A nanobody against a DUF924 family protein from Thioclava

The target was a DUF924 family protein from Thioclava, with this sequence: MEQIANITGFWCAQMGPERWFGEDGDLDEEMRRRFARLWRKARVGTLDGWLESAQGAWALIILLDQMPRHMFRAAPEAWAAEAQALDMAHVATARGYDLQVAGPLRQFFYFPYIHAEDPVAQAHGVALFRDRMPEGSVLDARLRQAVIARFGRFPWRNEIIGRRSTEEEARFLWNGGHALLRQGEEMSITLPAATISREDQF

The starting nanobody, numbered sequentially along the chain rather than by an antibody scheme, was: EVQLVESGGGQVETGGSLRLSCQASGSGFSEYWMAWFRQRPGKEREFVATITPDGSTTTYGSSVKGRFTISRDNAKSTVYLQMNSLKPEDTAVYYCYAFKDLVESWGQGTQVTVSS

The two are predicted to dock like this:
């Protein structure tokens, strides 16, 4: 209970929307100091009881999917808990917890789907954003889906996790592709926006 | 859930001071995290200060630390922002924010203008 409120208060009242997807070294250090040990407990299932409420599930997903991107920038730990976060998001959406949460806070139940290197999860995430979030919010989900459709994975992760890039992925990265999806804030850039799907968005 | 009304904004010269107030209506004010955010011209909204429900812990944005002080009076359901040594870059709309149990409440904002 107390730790759930510590996560939700920190994320919402202290960080706020402008800092959720940005880079701030002092904030990253504070987050590591306060939550890295709790993140390690979450990874081994110690906090799975938090799934009994919308607030607990939301906090667990923030801890597993969002906080590592701040605490462990440019390290494999940034993405290490994403599969677990996806499992939690699936339980949470099946229980309707996402629908108890309004405004931009709801989207955090859906980010694990669009963070997955899996086309089925991506399609589910796109549907959740399309159906349960304001129309403009689905653009980011569609951009991530396009990357997974093209490469099967997020090429900007390759070097960090020791995964060799293909020649096509290397060209994508050289042309600035990695900036497109860094922490979601880079969503304003358009992957080859001349695709047929652009015409269909009218 | 609470409704928030800011007051105390206005014009002040560089080096001056202002005190913003945010009056909350509704029950349970002492259970809410309270914060101030601001939106400077042409910029995104940014964090200014936050205070825990019991008032025991405060945190400040780096650009205001040492100059601004957040405080609260739970008996009056009011949060304050004391702004000292004001600079032109502090010109912004200042928003009061309340948070509890994944429910956010925002005020309508109050304009602060710091002249050279």
């Amino acid at each position: 209970m107390e730790q759930i409120a510590n996560i939700t208060g920190f994320w919402c009242a202290q960080m706020g929307p402008e800092r959720w997807f940005g880079e701030d070294g002092d904030l990253d250090e504070e987050m590591r100091r306060r939550f890295a040990r709790l993140w390690r407990k979450a990874r081994v299932g110690t906090l799975d009881g938090w799934l009994e409420s919308a607030q607990g599930a939301w906090a667990l997903i923030i801890l597993l999917d969002q906080m590592p991107r701040h605490m462990f920038r440019a390290a494999p730990e940034a993405w290490a808990a994403e599969a677990q976060a996806l499992d939690m998001a699936h339980v949470a959406t099946a229980r309707g917890y996402d629908l108890q949460v309004a405004g931009p806070l709801r989207q955090f139940f859906y980010f694990p789907y669009i963070h997955a290197e899996d086309p089925v999860a991506q399609a589910h995430g796109v549907a959740l954003f399309r159906d349960r979030m304001p129309e403009g919010s689905v653009l980011d989900a569609r951009l991530r889906q396009a990357v997974i459709a093209r490469f099967g994975r997020f090429p900007w992760r390759n070097e960090i996790i020791g995964r060799r890039s293909t020649e096509e992925e290397a060209r994508f990265l050289w042309n600035g592709g990695h900036a497109l999806l860094r922490q979601g804030e880079e969503m304003s850039i358009t992957l080859p926006a001349a695709t047929i799907s652009r015409e269909d968005q009218f | 859930e609470v409704q928030l009304v800011e007051s105390g904004g206005g014009q002040v010269e560089t080096g001056g001071s202002l005190r913003l107030s945010c009056q909350a209506s509704g029950s349970g004010f002492s259970e809410y995290w309270m914060a101030w955010f601001r939106q400077r011209p042409g910029k995104e909204r940014e964090f200014v200060a936050t205070i825990t429900p019991d008032g025991s812990t405060t945190t400040y944005g780096s650009s205001v630390k040492g100059r601004f002080t957040i405080s609260r009076d739970n008996a009056k359901s009011t949060v304050y922002l004391q702004m000292n040594s004001l600079k032109p870059e502090d010109t912004a709309v200042y928003y009061c924010y309340a948070f509890k149990d994944l429910v956010e409440s925002w005020g309508q904002g109050t304009q602060v203008t710091v002249s050279s």

All structures and effects on binding described here were computed, not measured.

The first candidate was T52R+F99I+D101N. In the binder, T52 of CDR2 had no steady contact, while in CDR3 F99 lay against target T8, G9 and C12, and D101 grazed target Q55. The result was a large predicted gain, and this became the working design. R52 formed a salt bridge with target E2 and a hydrogen bond to N6, I99 kept T8 and C12, and N101 settled against Q55 with a backbone hydrogen bond. Binder W33 also gained a hydrogen bond to the target's A5 backbone. The new polar pairings probably helped, though no substitution was tested alone.

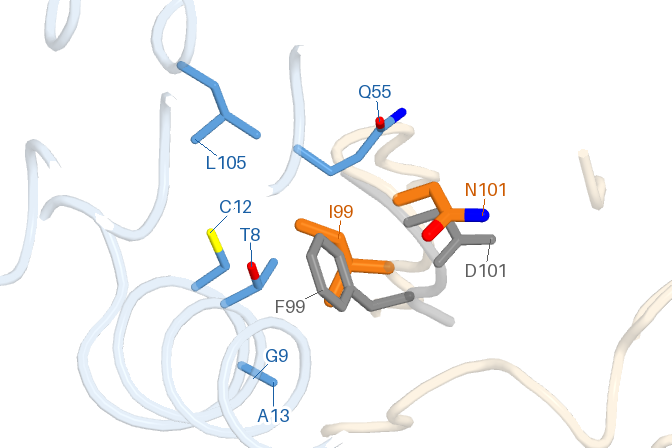
F99I and D101N near target T8, C12 and Q55, with old side chains in gray, new ones in orange and target residues in blue. Throughout, dashed lines are the polar contacts of just the one model drawn; the description keeps to bonds found in a majority of the models.

Next came T50I+Y97H. T50, in CDR2, only brushed target A13 and Q14, whereas Y97, in CDR3, rested on target C12 and A13. The pair was expected to reduce affinity sharply, and the working design stood. No reliable pose emerged, so there were no new contacts to read. A smaller, more polar histidine might cover that nonpolar patch poorly, but the isoleucine could also have been responsible.

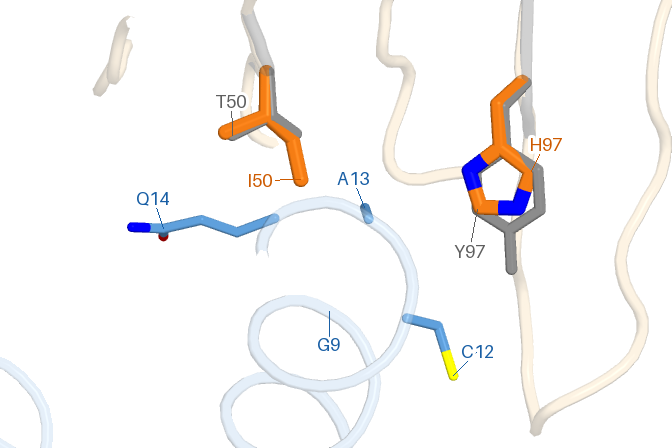
T50I and Y97H laid onto the earlier pose, near target C12, A13 and Q14.

T50N+S56D changed the same lightly engaged threonine along with a CDR2 serine that had no stable contact. This gave a predicted gain, and both substitutions were carried forward. N50 made a hydrogen bond to the backbone of target A13, while D56 found no partner. The asparagine was therefore the likelier contributor, since an amide can reach backbone atoms beside a small side chain. The gain came despite W33 losing its bond to target A5 and R52 lying near the like charge of target R34.

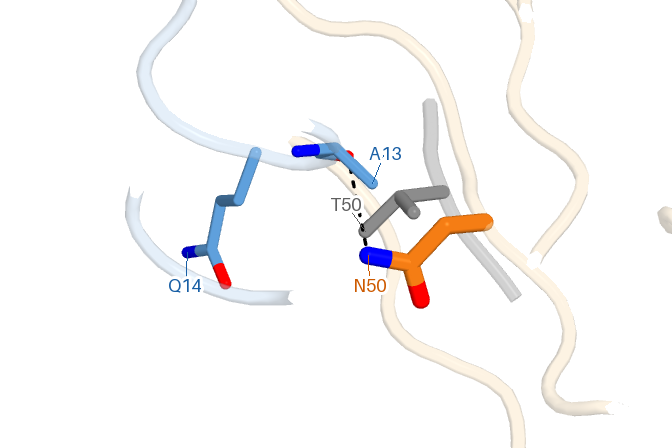
T50N beside target A13 and Q14.

F29A removed a CDR1 aromatic ring that had no lasting contact with the target. Predicted affinity was essentially unchanged, and F29 was kept. The alanine made no contact either, consistent with a position outside the interface.

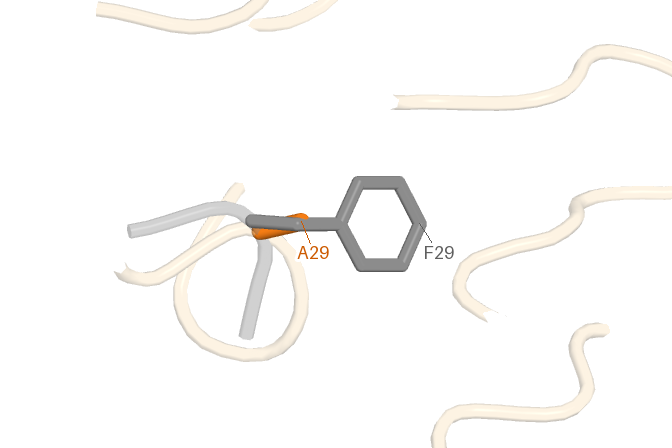
F29A, with no target residue close enough to be drawn.

W33H replaced the CDR1 tryptophan lying over target G9 and A13. A predicted loss followed, so tryptophan stayed. H33 touched G9 and bonded to the target's A5 backbone but no longer reached A13. Glycine and alanine leave a flat stretch on a helix, and the broad indole probably covered it better than a small imidazole could.

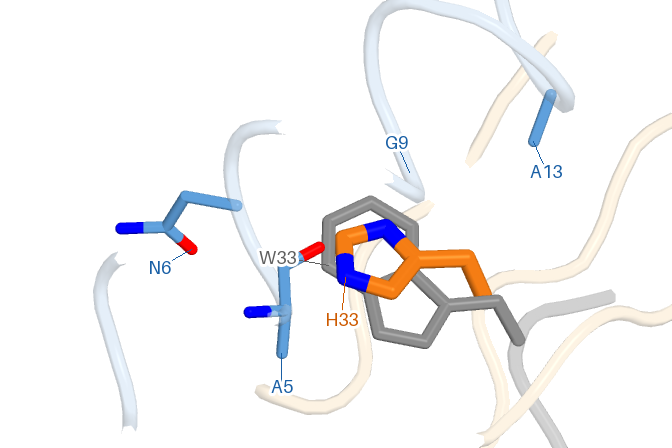
W33H near target A5, N6, G9 and A13.

A35D+N50I+Y97V altered a cluster around target A13. A35 of CDR1 touched it, N50 bonded to its backbone, and Y97 covered both it and C12. The combination was expected to reduce affinity greatly and was set aside. It could not be placed on the target with confidence. A charge beside a methyl group, a lost hydrogen bond and a missing ring were all plausible causes.

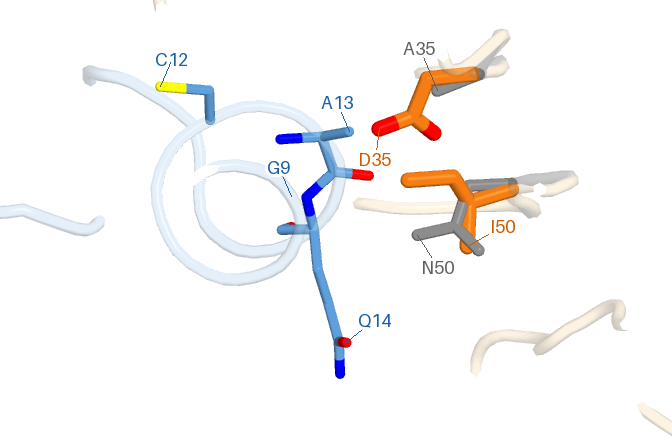
N50I and A35D laid onto the earlier pose, near target C12, A13 and Q14.

Y97F+N101G+L102D lay wholly within CDR3. Besides Y97 on target C12 and A13, it changed N101, bonded to target Q55, and L102, which nestled against target Q55, W58 and V101. The predicted loss was large, and the working design was retained. With no dependable pose, the cause remained open. Aspartate would be costly to bury among nonpolar groups and glycine could loosen the loop, so the failure did not show that the tyrosine hydroxyl was essential.

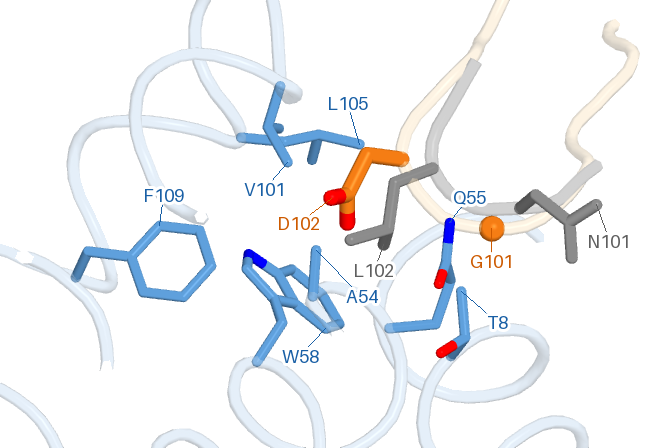
L102D and N101G laid onto the earlier pose, near target Q55, W58, V101 and L105.

P53Y exchanged a CDR2 proline that had no steady hold on the target. It was expected to enhance affinity and joined the working design. Y53 lay against target A5, and W33 recovered its bond to that residue's backbone. R52 sat against target E2 in a salt bridge, away from target R34, although framework F37 lost its contact with target G16. The ring probably added useful buried surface, and removing the proline may have let its neighbor sit better.

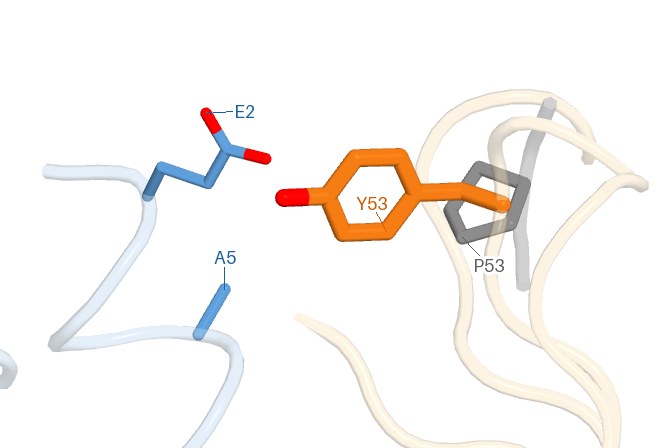
P53Y beside target E2 and A5.

Y53W+Y97L+E104Y changed the tyrosine on target A5, the tyrosine on target C12 and A13, and a CDR3 glutamate touching target L105. This brought a large predicted loss, and none was adopted. W53 still met A5, and Y104 reached target P104 as well as L105, but L97 kept only A13 and R52 no longer lay closely against E2. Uncovering C12 was a possible cause, though the contact changes seemed modest for so large an effect.

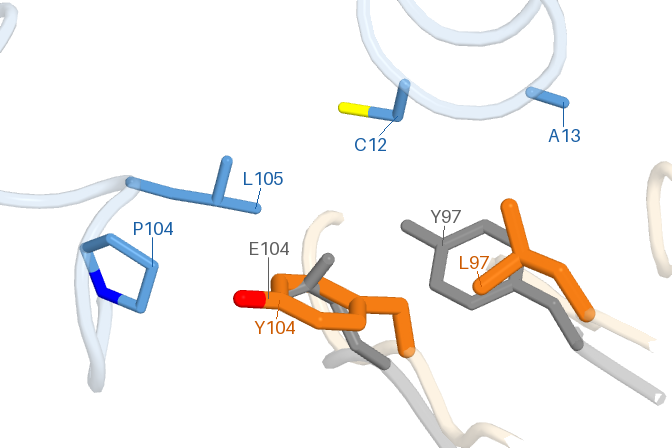
E104Y and Y97L near target C12, A13, P104 and L105.

W33Y+Y53P restored the proline in place of the ring on target A5, and replaced the tryptophan that covered target G9 and A13 and bonded to A5. The pair was expected to reduce affinity, so the working design remained. Y33 touched A5, G9 and A13 and bonded to target N6, but P53 made no steady contact, and R52 lost its salt bridge to E2 and again approached target R34. Undoing the earlier gain could have explained the result, leaving the merit of Y33 uncertain.

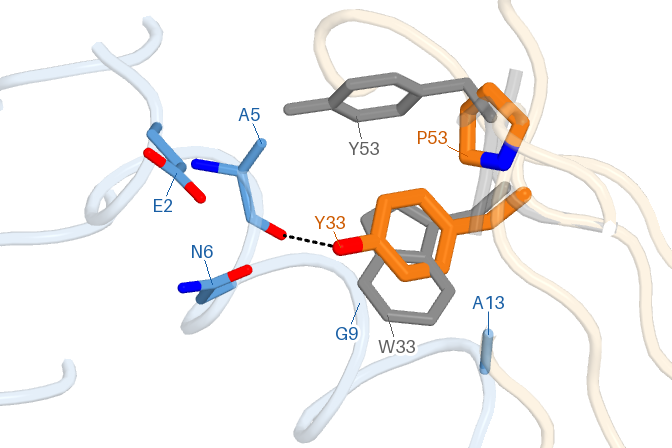
W33Y and Y53P near target E2, A5, N6, G9 and A13.

In R52P+Y97H, the residues replaced were the arginine paired with target E2 and N6 and the tyrosine on target C12 and A13. Affinity was predicted to fall steeply, and both were kept. The model gave no trustworthy pose. Proline could supply neither the charge nor the hydrogen bond of arginine, and histidine again offered less nonpolar surface than tyrosine.

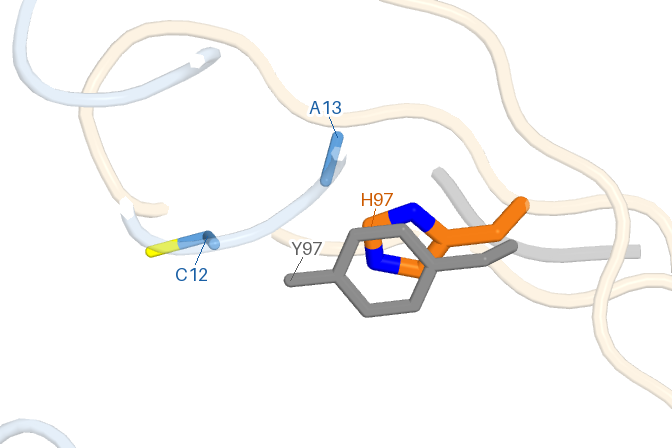
Y97H beside target C12 and A13.

N50S+Y97H+I99L involved the asparagine bonded to target A13, the tyrosine on C12 and A13, and the isoleucine against target T8 and C12. It too was a large predicted loss and was discarded. The pose was again uncertain. Serine might have been too short to reach the backbone, but because Y97H had featured in earlier failures, little could be concluded about S50 or L99.

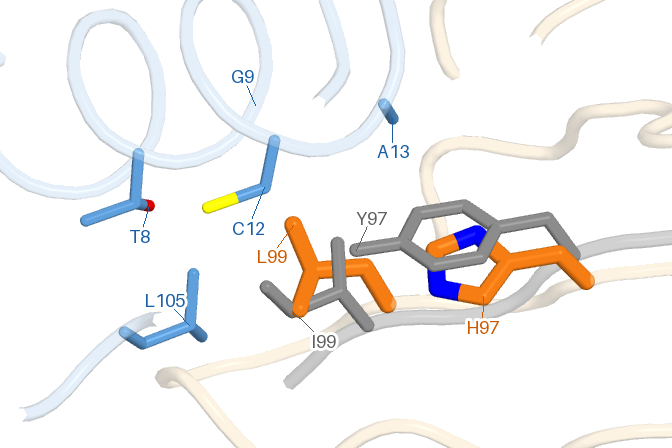
I99L and Y97H near target T8, C12 and A13.

R52G+Y53M+Y97W replaced the CDR2 pair that held target E2, N6 and A5, together with the tyrosine over target C12 and A13. A large predicted loss left the working design in place. No convincing complex was obtained. Glycine removed the salt-bridging side chain, so whether a larger ring could fit at binder position 97 stayed unresolved.

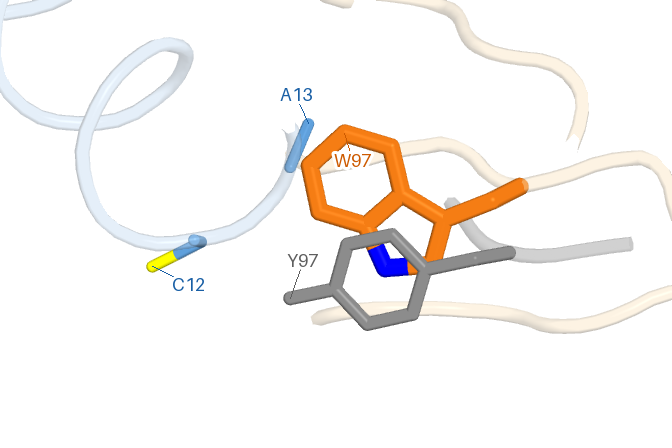
Y97W beside target C12 and A13.

R52V+Y97M+L102F changed the arginine on target E2 and N6, the tyrosine on C12 and A13, and the leucine among target Q55, W58, V101 and L105. These were expected to reduce affinity severely and were not taken forward. The binding arrangement was poorly defined. Valine could not pair with glutamate, methionine lacked a flat face, and phenylalanine may have crowded the leucine's site.

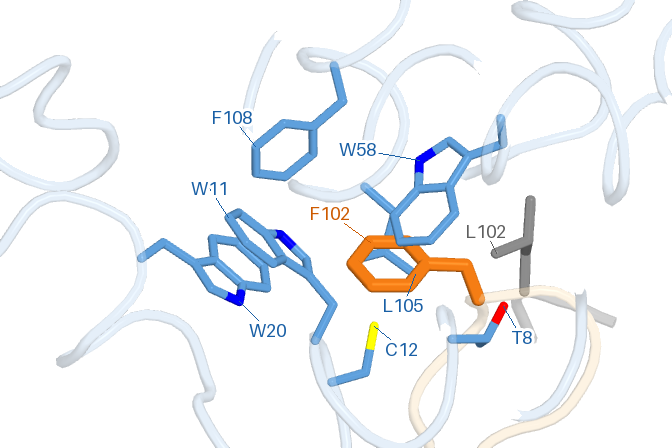
L102F laid onto the earlier pose, near target W58, L105 and F108.

A35S+N50D changed the alanine touching target A13 and the asparagine bonded to its backbone. The predicted loss was large, and the working design held. Although both substitutions were small, no reliable pose remained. If N50 donated its hydrogen bond to a backbone carbonyl, aspartate would have put a negative charge there with no hydrogen to offer. The more polar S35 may also have contributed.

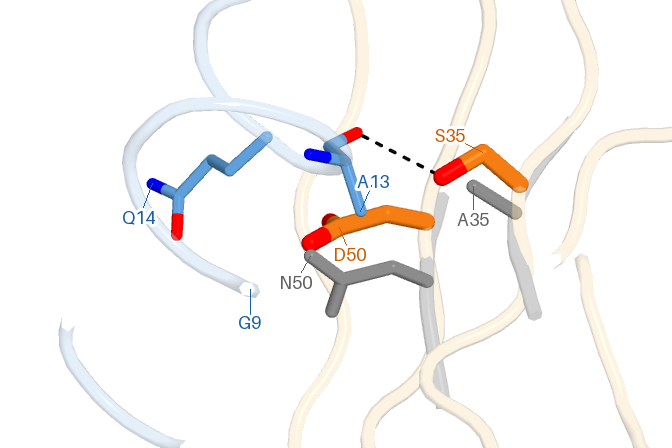
N50D and A35S near target G9, A13 and Q14.

F29A was tried again, now alongside Y53, with the phenylalanine still making no steady target contact. It produced no appreciable predicted change and was not adopted. A29 likewise stayed clear of the target, which probably explained the indifference.

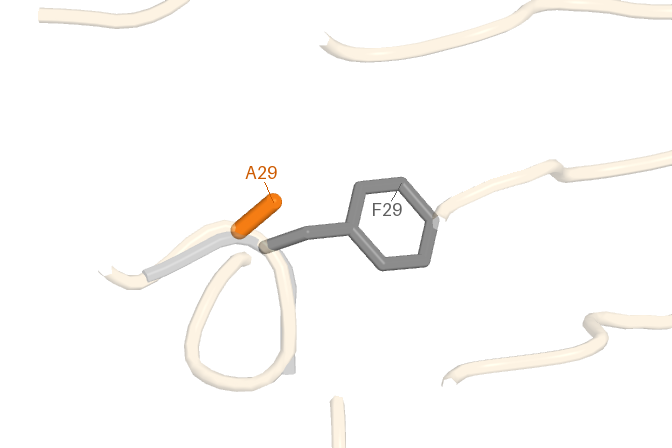
F29A, with no target residue within drawing range.

W33Y+T59G+E104K altered the tryptophan on target A5, G9 and A13, a CDR2 threonine skimming target Q14 and E30, and the glutamate against target L105. The set was expected to reduce affinity greatly and was rejected. It yielded no credible pose. Y33 had been compatible with a defined complex before, which cast some suspicion on the flexible glycine or the charge reversal, without separating them.

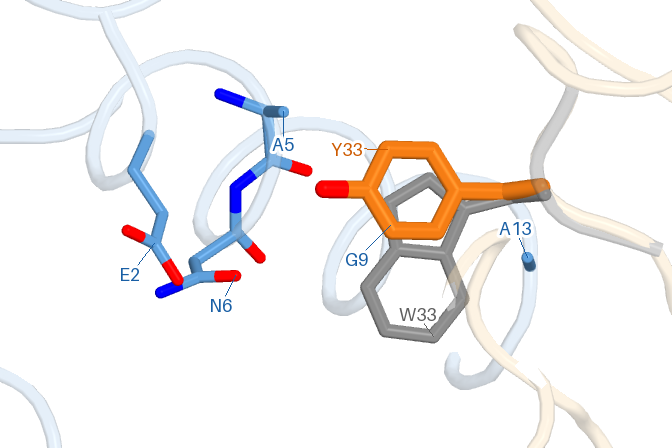
W33Y laid onto the earlier pose, near target A5, N6, G9 and A13.

The best design overall carried T50N+T52R+P53Y+S56D+F99I+D101N, with a confidently modelled interface and a large predicted gain over the start. Its sequence was: EVQLVESGGGQVETGGSLRLSCQASGSGFSEYWMAWFRQRPGKEREFVANIRYDGDTTTYGSSVKGRFTISRDNAKSTVYLQMNSLKPEDTAVYYCYAIKNLVESWGQGTQVTVSS

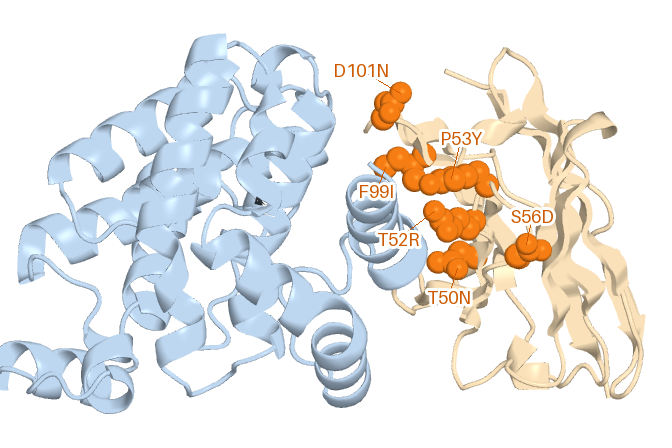
The final complex, with the target in pale blue, the binder in pale orange and side chains that differ from the start as orange spheres.

The predictions favored a binder that covered the target's helical face from E2 to Q14. Its small residues A5, G9, C12 and A13 suited broad aromatic side chains at binder positions 33, 53 and 97, with compact nonpolar A35 and I99 alongside. Polar groups were favored where they had partners: a long, positive R52 for target E2 and N6, and a neutral N50 amide for the A13 backbone. Nearby, binder N101 held target Q55, aliphatic L102 met W58, V101 and L105, and E104 touched L105. The framework contributed F37 and F47 around target A13 and a salt bridge from R45 to target E18, none of which was varied.

The predictions argued against histidine at binder position 33 and a return to proline at 53, while position 29 mattered little. Every candidate that replaced Y97, or removed R52 or N50, was a large predicted loss, as was every one that put aspartate at 35, 50 or 102. Those substitutions always came with others, so the case for keeping these residues, and for keeping negative charge away from target A13 and W58, rested on a consistent pattern rather than on isolated tests.